Engineer: The target is a bacterial addiction module antidote protein of the HigA family.

Target sequence: MDNLKFTPVHPGEILLEDFLEPMGISQEQLAQDIAVSARRIGEVIRGKRPIAADLSLRLSRYFGLSERFWLNLQARYDLEVEKDRLAERLESEVKVRSIGQMAPMPA

Starting binder: SDERRRAEAERKRARIAVMKRLREKLEEKGIKRGSAELDDAFAALYREQTPGAVARLNRLIDAL

Here is the predicted structure of the unmutated complex.
């Protein structure tokens, strides 16, 4: 597990492969049913556009999921992609300061 | 590379299979709502995509 690094999965791939295709819902039908443009849905599915909060609410309502479901997937994807881009630079360029660090022991 | 691609394909197949199983179970039981617990299990599955995360979701499905 820790020995293999998987390619992050864009939430658009999950929307297409885990929801639309198995349920027999076309991209055009989804766009109509949630009142967004088919172009926007297509861009999300191709990984060219993030799922923003408004789309997250619409999709979550449509599929009966918690309102944060899609936004959480997008946030996770964004973090994994950025961690891959930063590689070792995050540790080398950014100091650590703990907000829970206790004051030195009282004298 | 070929090992990584094969692992990713297996991971994807496992994800799709457990999702199909969940939909079938919900239809069988007439359940329309998701729970926060199921949503959290889904988020873990998509974040880690490990056999352990799949097994956890399968156990939640079994308890429905």
């Amino acid at each position: 597990m820790d020995n293999l690094k998987f390619t992050p999965v864009h939430p658009g791939e999950i929307l297409l492969e885990d929801f639309l295709e198995p349920m027999g819902i076309s991209q055009e039908q989804l766009a109509q049913d949630i009142a967004v443009s088919a172009r926007r849905i297509g861009e999300v599915i191709r990984g060219k556009r993030p799922i923003a909060a408004d789309l997250s609410l619409r999709l979550s309502r449509y599929f009966g999921l918690s309102e944060r479901f899609w936004l959480n997937l997008q946030a996770r994807y964004d973090l994994e992609v950025e961690k891959d881009r930063l590689a070792e630079r995050l540790e080398s360029e950014v100091k650590v300061r703990s907000i829970g660090q206790m004051a030195p022991m009282p004298a | 590379s070929d090992e990584r691609r094969r692992a990713e394909a297996e991971r994807k197949r496992a994800r799709i299979a457990v999702m199909k199983r969940l939909r079938e179970k919900l239809e069988e039981k007439g359940i329309k709502r998701g729970s926060a617990e199921l949503d959290d299990a889904f988020a873990a599955l998509y974040r880690e995509q490990t056999p352990g995360a799949v097994a956890r979701l399968n156990r939640l499905i079994d308890a429905l």

Analyst: All structures and outcomes here are computed predictions, not laboratory measurements.

Engineer: The first trial is Arg4Asp, in the binder's first helix. How does it fare?

Analyst: It underperforms the starting design in silico. Arg4 hydrogen-bonds to the backbone of target Lys5, while the variant has no reliable pose. Aspartate may be too short to reach, and cannot donate that bond.

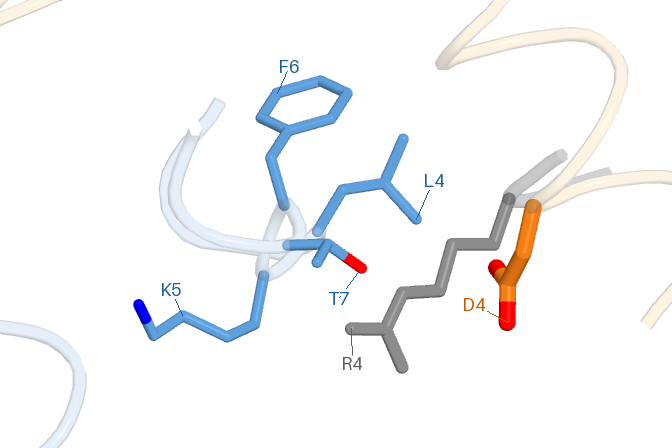
Arg4Asp laid onto the earlier pose near target Lys5 and Phe6, with the old side chain gray, the new one orange and target residues blue. Throughout, dashed lines are the polar contacts of just the one model drawn; only those that persist from model to model count as bonds in the text.

Engineer: What about Arg47Lys, in the second helix?

Analyst: The predicted result is essentially unchanged. Arg47 rests against target Arg76 despite their like charges. Lysine keeps the packing and positive charge, and adds a backbone hydrogen bond without evident benefit. The starting design remains the current lead.

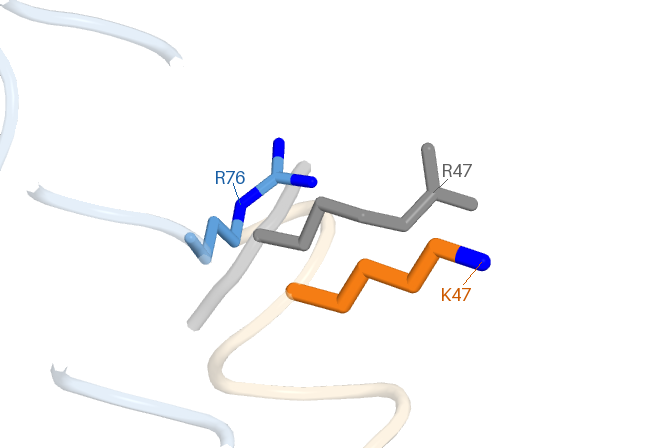
Arg47Lys beside target Arg76.

Engineer: And Arg15Asp, in the first helix?

Analyst: That edit underperforms in silico. Arg15 forms salt bridges with target Glu13, Glu17 and Asp18. The variant cannot be placed with confidence, but this acidic patch would be expected to repel an aspartate.

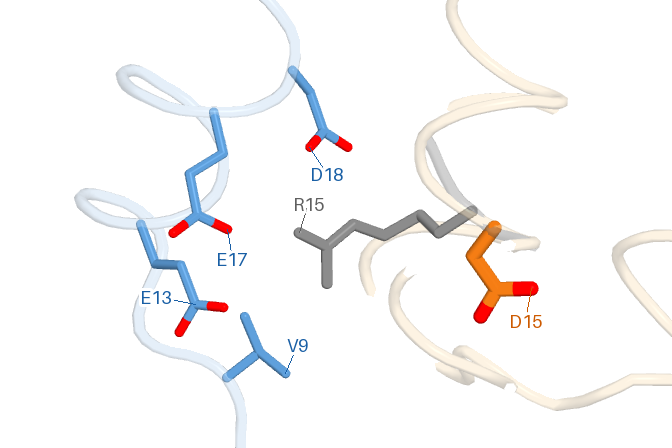
Arg15Asp laid onto the earlier pose near target Glu13, Glu17 and Asp18.

Engineer: What does Met19Arg do, one turn further along?

Analyst: In silico, it underperforms. Binder Met19 lies against target Asp18 and Phe19, and no dependable pose emerges with arginine. Despite the nearby acid, the site probably prefers a nonpolar chain next to the aromatic ring.

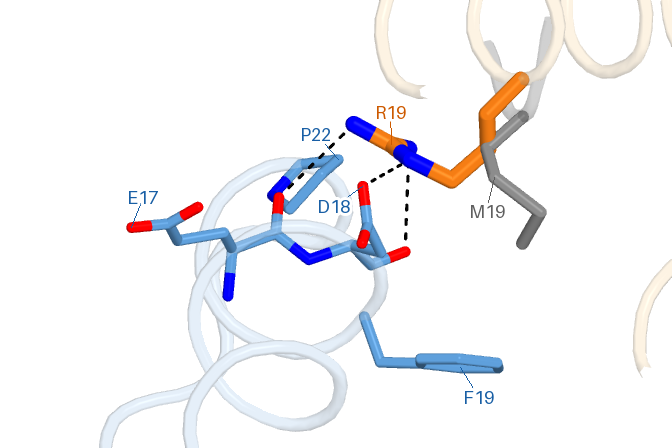
Met19Arg near target Asp18, Phe19 and Pro22.

Engineer: Next is Arg23His, in the same helix.

Analyst: It outperforms the starting design in silico and becomes the current lead. Binder Arg23 hydrogen-bonds to the backbone of target Asp18 and touches Pro22. Histidine keeps both and also packs against target Phe19 and Met23. A compact ring with a donor nitrogen seems to suit this largely hydrophobic spot.

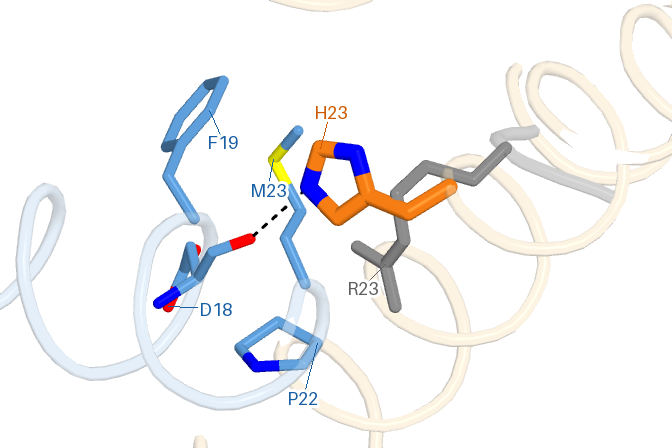
Arg23His with target Asp18, Phe19, Pro22 and Met23.

Engineer: How does His23Phe + Leu38Met compare?

Analyst: It underperforms by a wide margin in silico, with no trustworthy pose. Phenylalanine cannot make histidine's hydrogen bond to target Asp18. Binder Leu38, in the second helix, has no consistent target contact, though replacing it could affect the fold. Either edit may be responsible.

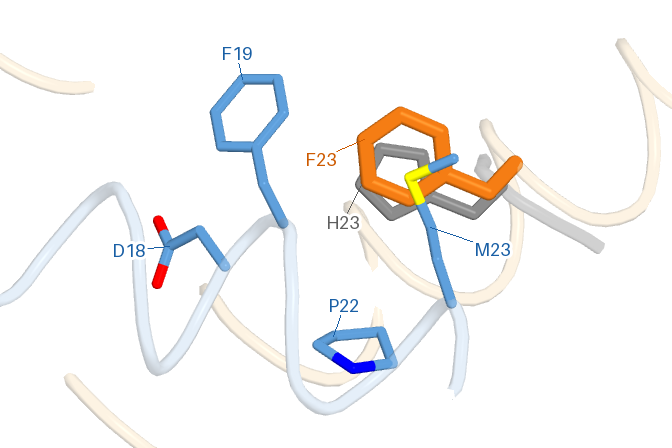
His23Phe near target Asp18, Phe19, Pro22 and Met23.

Engineer: What happens with Asp39Gln, in the second helix?

Analyst: This variant outperforms the current lead in silico and replaces it. Aspartate only grazes target Leu65 and Ser66, as glutamine does Gly64 and Ser66. Elsewhere, binder Arg15 loses its salt bridge to target Glu17, and binder Gly34 its backbone bond to target Gly64. The contacts do not explain the gain.

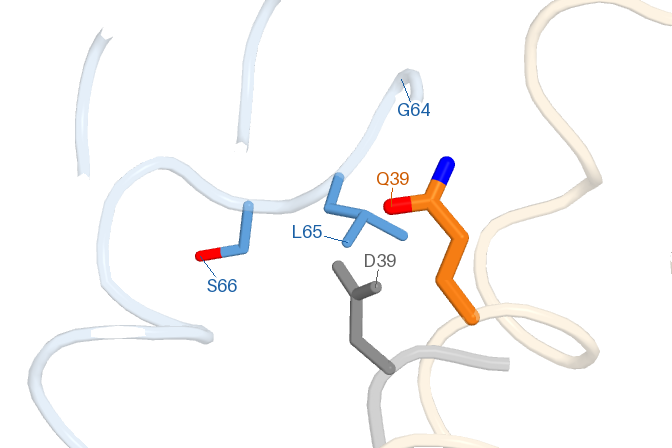
Asp39Gln beside target Gly64, Leu65 and Ser66.

Engineer: And Met19Val + Phe42Tyr?

Analyst: The pair underperforms heavily in silico. Binder position 19 trades contact with target Phe19 for Asp18. In the second helix, Tyr42 keeps phenylalanine's packing against target Leu65 and Phe69 and adds Phe19. Meanwhile, binder His23 loses its bond to target Asp18 and its contact with Pro22, suggesting that the pair disturbs the neighboring fit.

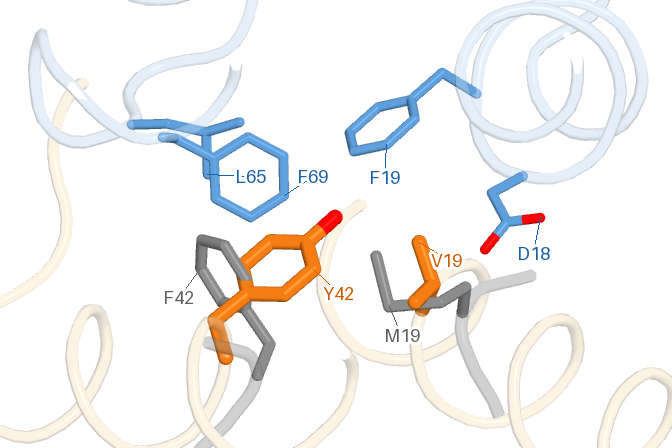
Met19Val + Phe42Tyr with target Asp18, Phe19, Leu65 and Phe69.

Engineer: What comes of Tyr46Trp, in the second helix?

Analyst: It underperforms sharply in silico. Tyr46 sits against target Ile14, Asp18, Phe69 and Leu73 and hydrogen-bonds to Asp18. Tryptophan reaches target Val9 but gives up Phe69 and the hydrogen bond. Those losses may outweigh gains elsewhere, including binder Arg15's restored bridge to target Glu17.

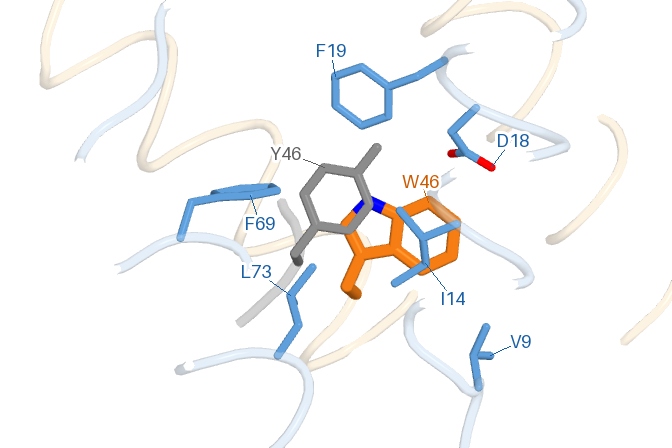
Tyr46Trp among target Val9, Ile14, Asp18, Phe69 and Leu73.

Engineer: How about Glu8Ser, in the first helix?

Analyst: Serine underperforms in silico. Glu8 packs against target Phe6 and hydrogen-bonds to the backbone and side chain of Thr7. Serine keeps only the packing, probably because it is too short to reach the threonine.

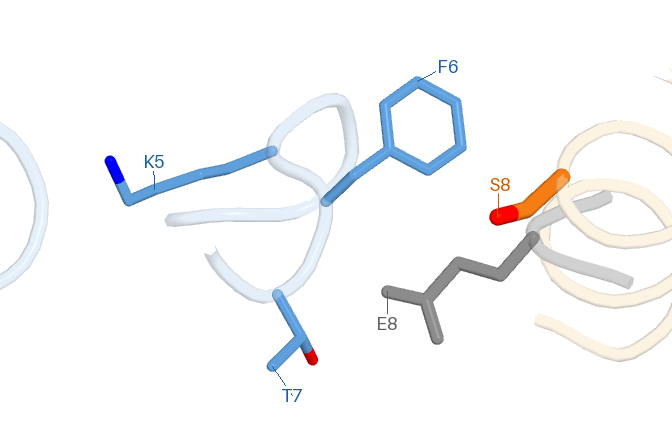
Glu8Ser beside target Phe6 and Thr7.

Engineer: The next trial is Phe42Ile + Tyr46Asp.

Analyst: In silico it greatly underperforms, and its placement is uncertain. The original rings together cover target Ile14, Leu65, Phe69 and Leu73. A smaller branched chain and an acid plausibly cover that hydrophobic surface poorly, and target Asp18 may repel the new charge.

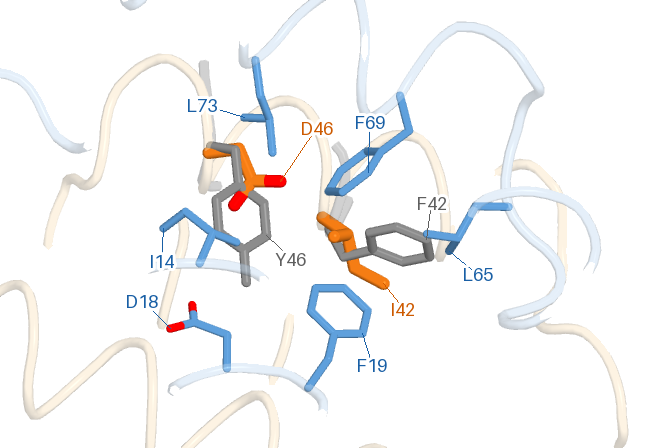
Phe42Ile + Tyr46Asp laid onto the earlier pose near target Ile14, Asp18, Leu65, Phe69 and Leu73.

Engineer: What about Glu3Phe, near the start of the first helix?

Analyst: It comes out about level in silico and is not kept. Glu3 has no lasting target contact. Phenylalanine meets target Leu4, as does binder Arg4 now, but this peripheral packing seems to add little.

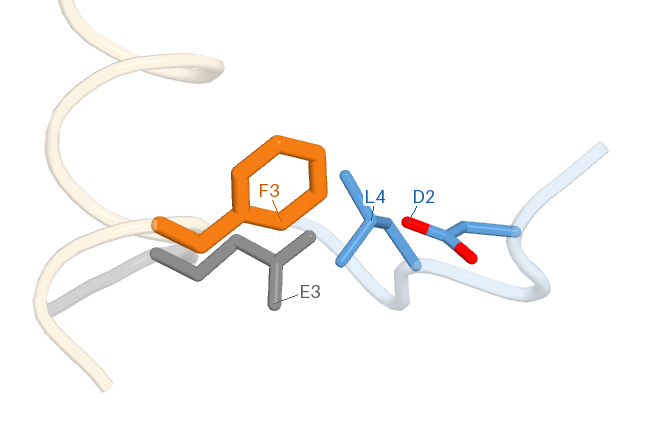
Glu3Phe near target Asp2 and Leu4.

Engineer: And Met19Lys + Lys20Asp?

Analyst: That combination underperforms severely in silico and yields no reliable pose. In the current lead, Met19 touches target Phe19 and Lys20 touches target Pro22. Charge at binder position 19 may be unwelcome, as arginine suggested, while aspartate lacks lysine's long chain for packing. The effects cannot be separated.

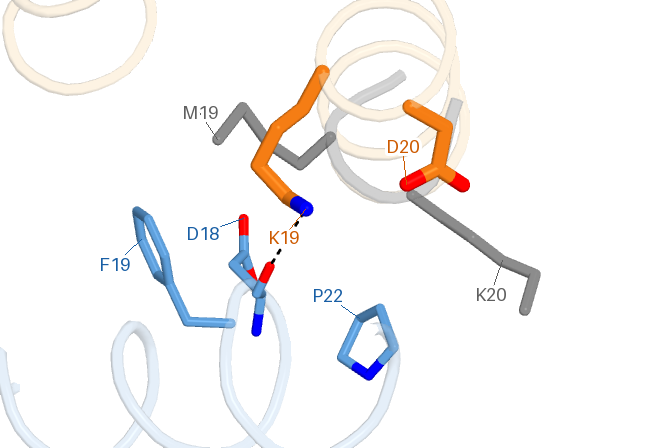
Met19Lys + Lys20Asp near target Asp18, Phe19 and Pro22.

Engineer: How does Arg4Ile + His23Phe do?

Analyst: It underperforms the current lead in silico. Arg4 here hydrogen-bonds to target Thr7, whereas isoleucine merely brushes target Leu4, Lys5 and Phe6. Binder Phe23 retains packing with target Phe19 and Met23 but loses Pro22 and the Asp18 backbone bond. Each edit removes a hydrogen bond, so both may contribute.

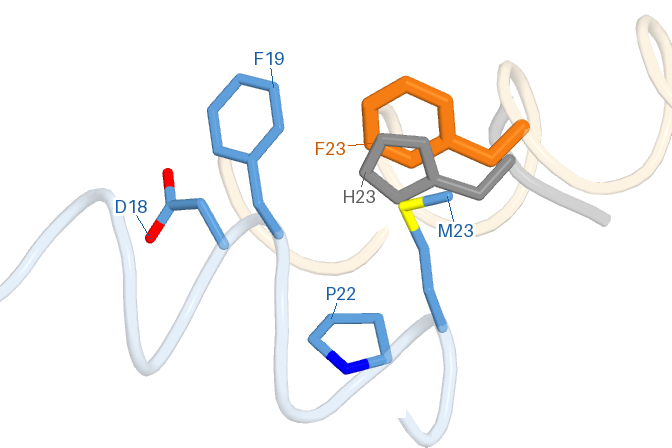
His23Phe with target Asp18, Phe19, Pro22 and Met23.

Engineer: What is the result for Arg11Gln + Phe42Met?

Analyst: The pair outperforms by a large margin in silico and becomes the current lead. Gln11, in the first helix, rests on target Phe6 as arginine did. Met42 keeps target Phe69 but releases Leu65, and binder Tyr46 leaves Phe69. Binder Arg15 regains bridges to target Glu13 and Glu17, and binder Gly34 its bond to target Gly64. Perhaps the whole binder settles better, though neither edit can be credited alone.

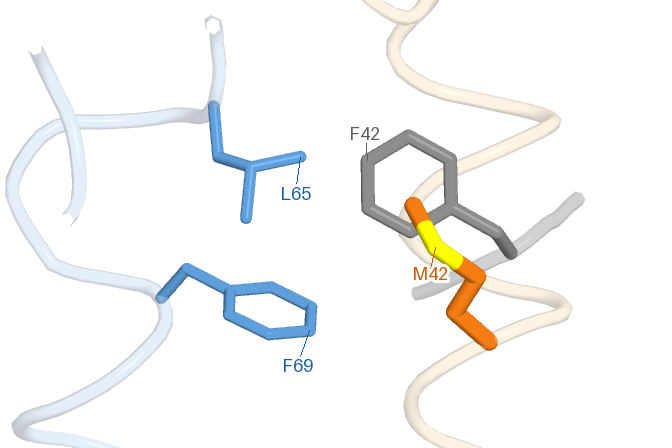
Phe42Met beside target Leu65 and Phe69.

Engineer: What about Arg33Val + Gln49Asn, both in binder loops?

Analyst: Together they underperform in silico. Position 33 only skims the target around Gly64 with either residue. Gln49 packs against target Phe6 and hydrogen-bonds to the Thr7 backbone, while the shorter asparagine loses the bond and scarcely reaches Phe6. That is a plausible cause, though it is not isolated.

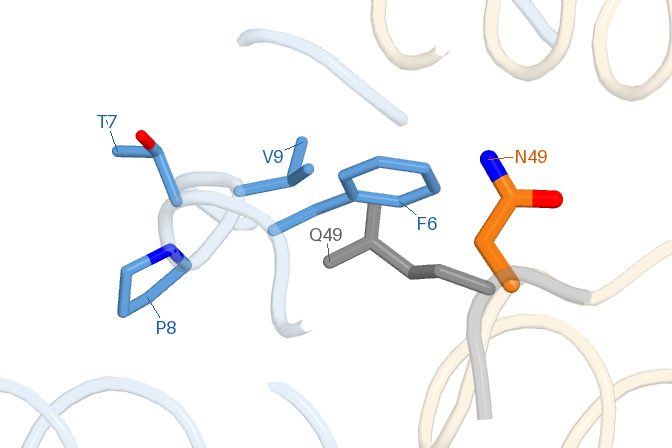
Gln49Asn near target Phe6 and Thr7.

Engineer: And Lys12His + Gly34Tyr?

Analyst: The prediction is roughly a tie, so the current lead stays. In the first helix, Lys12's salt bridges to target Glu13 and Glu17 give way to a hydrogen bond to Glu17. In the loop, Tyr34 keeps the backbone bond to target Gly64 and adds packing against Phe19, Phe63 and Leu65. Gains and losses may cancel.

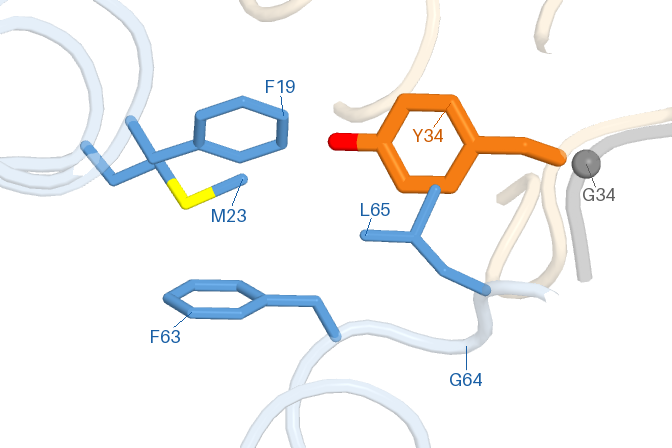
Gly34Tyr with target Phe19, Phe63, Gly64 and Leu65.

Engineer: How does Arg4Thr + Tyr46Trp fare?

Analyst: It about matches the current lead in silico and is not carried forward. Thr4 keeps contact with target Phe6 but loses the Lys5 backbone bond. Trp46 retains tyrosine's packing, adds target Phe19 and Phe69, and this time preserves the hydrogen bond to Asp18. That may explain why tryptophan is tolerated here, although other binder residues also differ from its earlier trial.

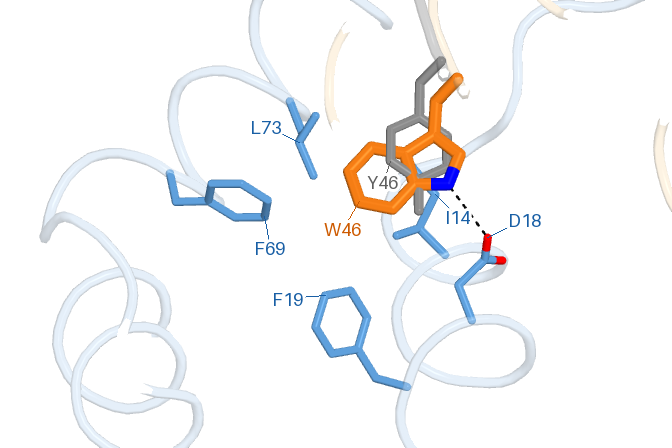
Tyr46Trp among target Ile14, Asp18, Phe19, Phe69 and Leu73.

Engineer: Which design ranks highest overall?

Analyst: The one carrying Arg11Gln + Arg23His + Asp39Gln + Phe42Met, which far outperforms the start in silico and has a confidently predicted interface. Its Gln39 now packs against target Leu65, Ser66 and Phe69 and hydrogen-bonds to the Ser66 backbone.

Final binder: SDERRRAEAEQKRARIAVMKRLHEKLEEKGIKRGSAELQDAMAALYREQTPGAVARLNRLIDAL

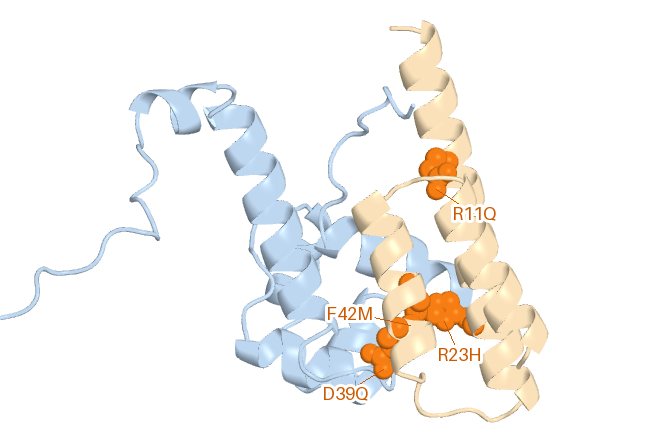
The final complex, with the target pale blue, the binder pale orange and side chains that differ from the start as orange spheres.

Engineer: What does this target want from a binder?

Analyst: The predictions favor long polar side chains, such as binder Glu8 and probably Gln49, that lie against target Phe6 and hydrogen-bond to Thr7. They favor positive charge facing target Glu13, Glu17 and Asp18, especially from binder Arg15. Around target Phe19, they favor nonpolar methionine at binder position 19 and histidine at 23, which both packs and bonds. In the binder's second helix, they favor Gln39, Met42 when paired with Gln11, and an aromatic residue at 46 that covers target Ile14 and Leu73 while hydrogen-bonding to Asp18.

On the binder, they argue against aspartate at positions 4 or 15, charge at 19, and edits that sacrifice the hydrogen bonds at 8, 23 or 46.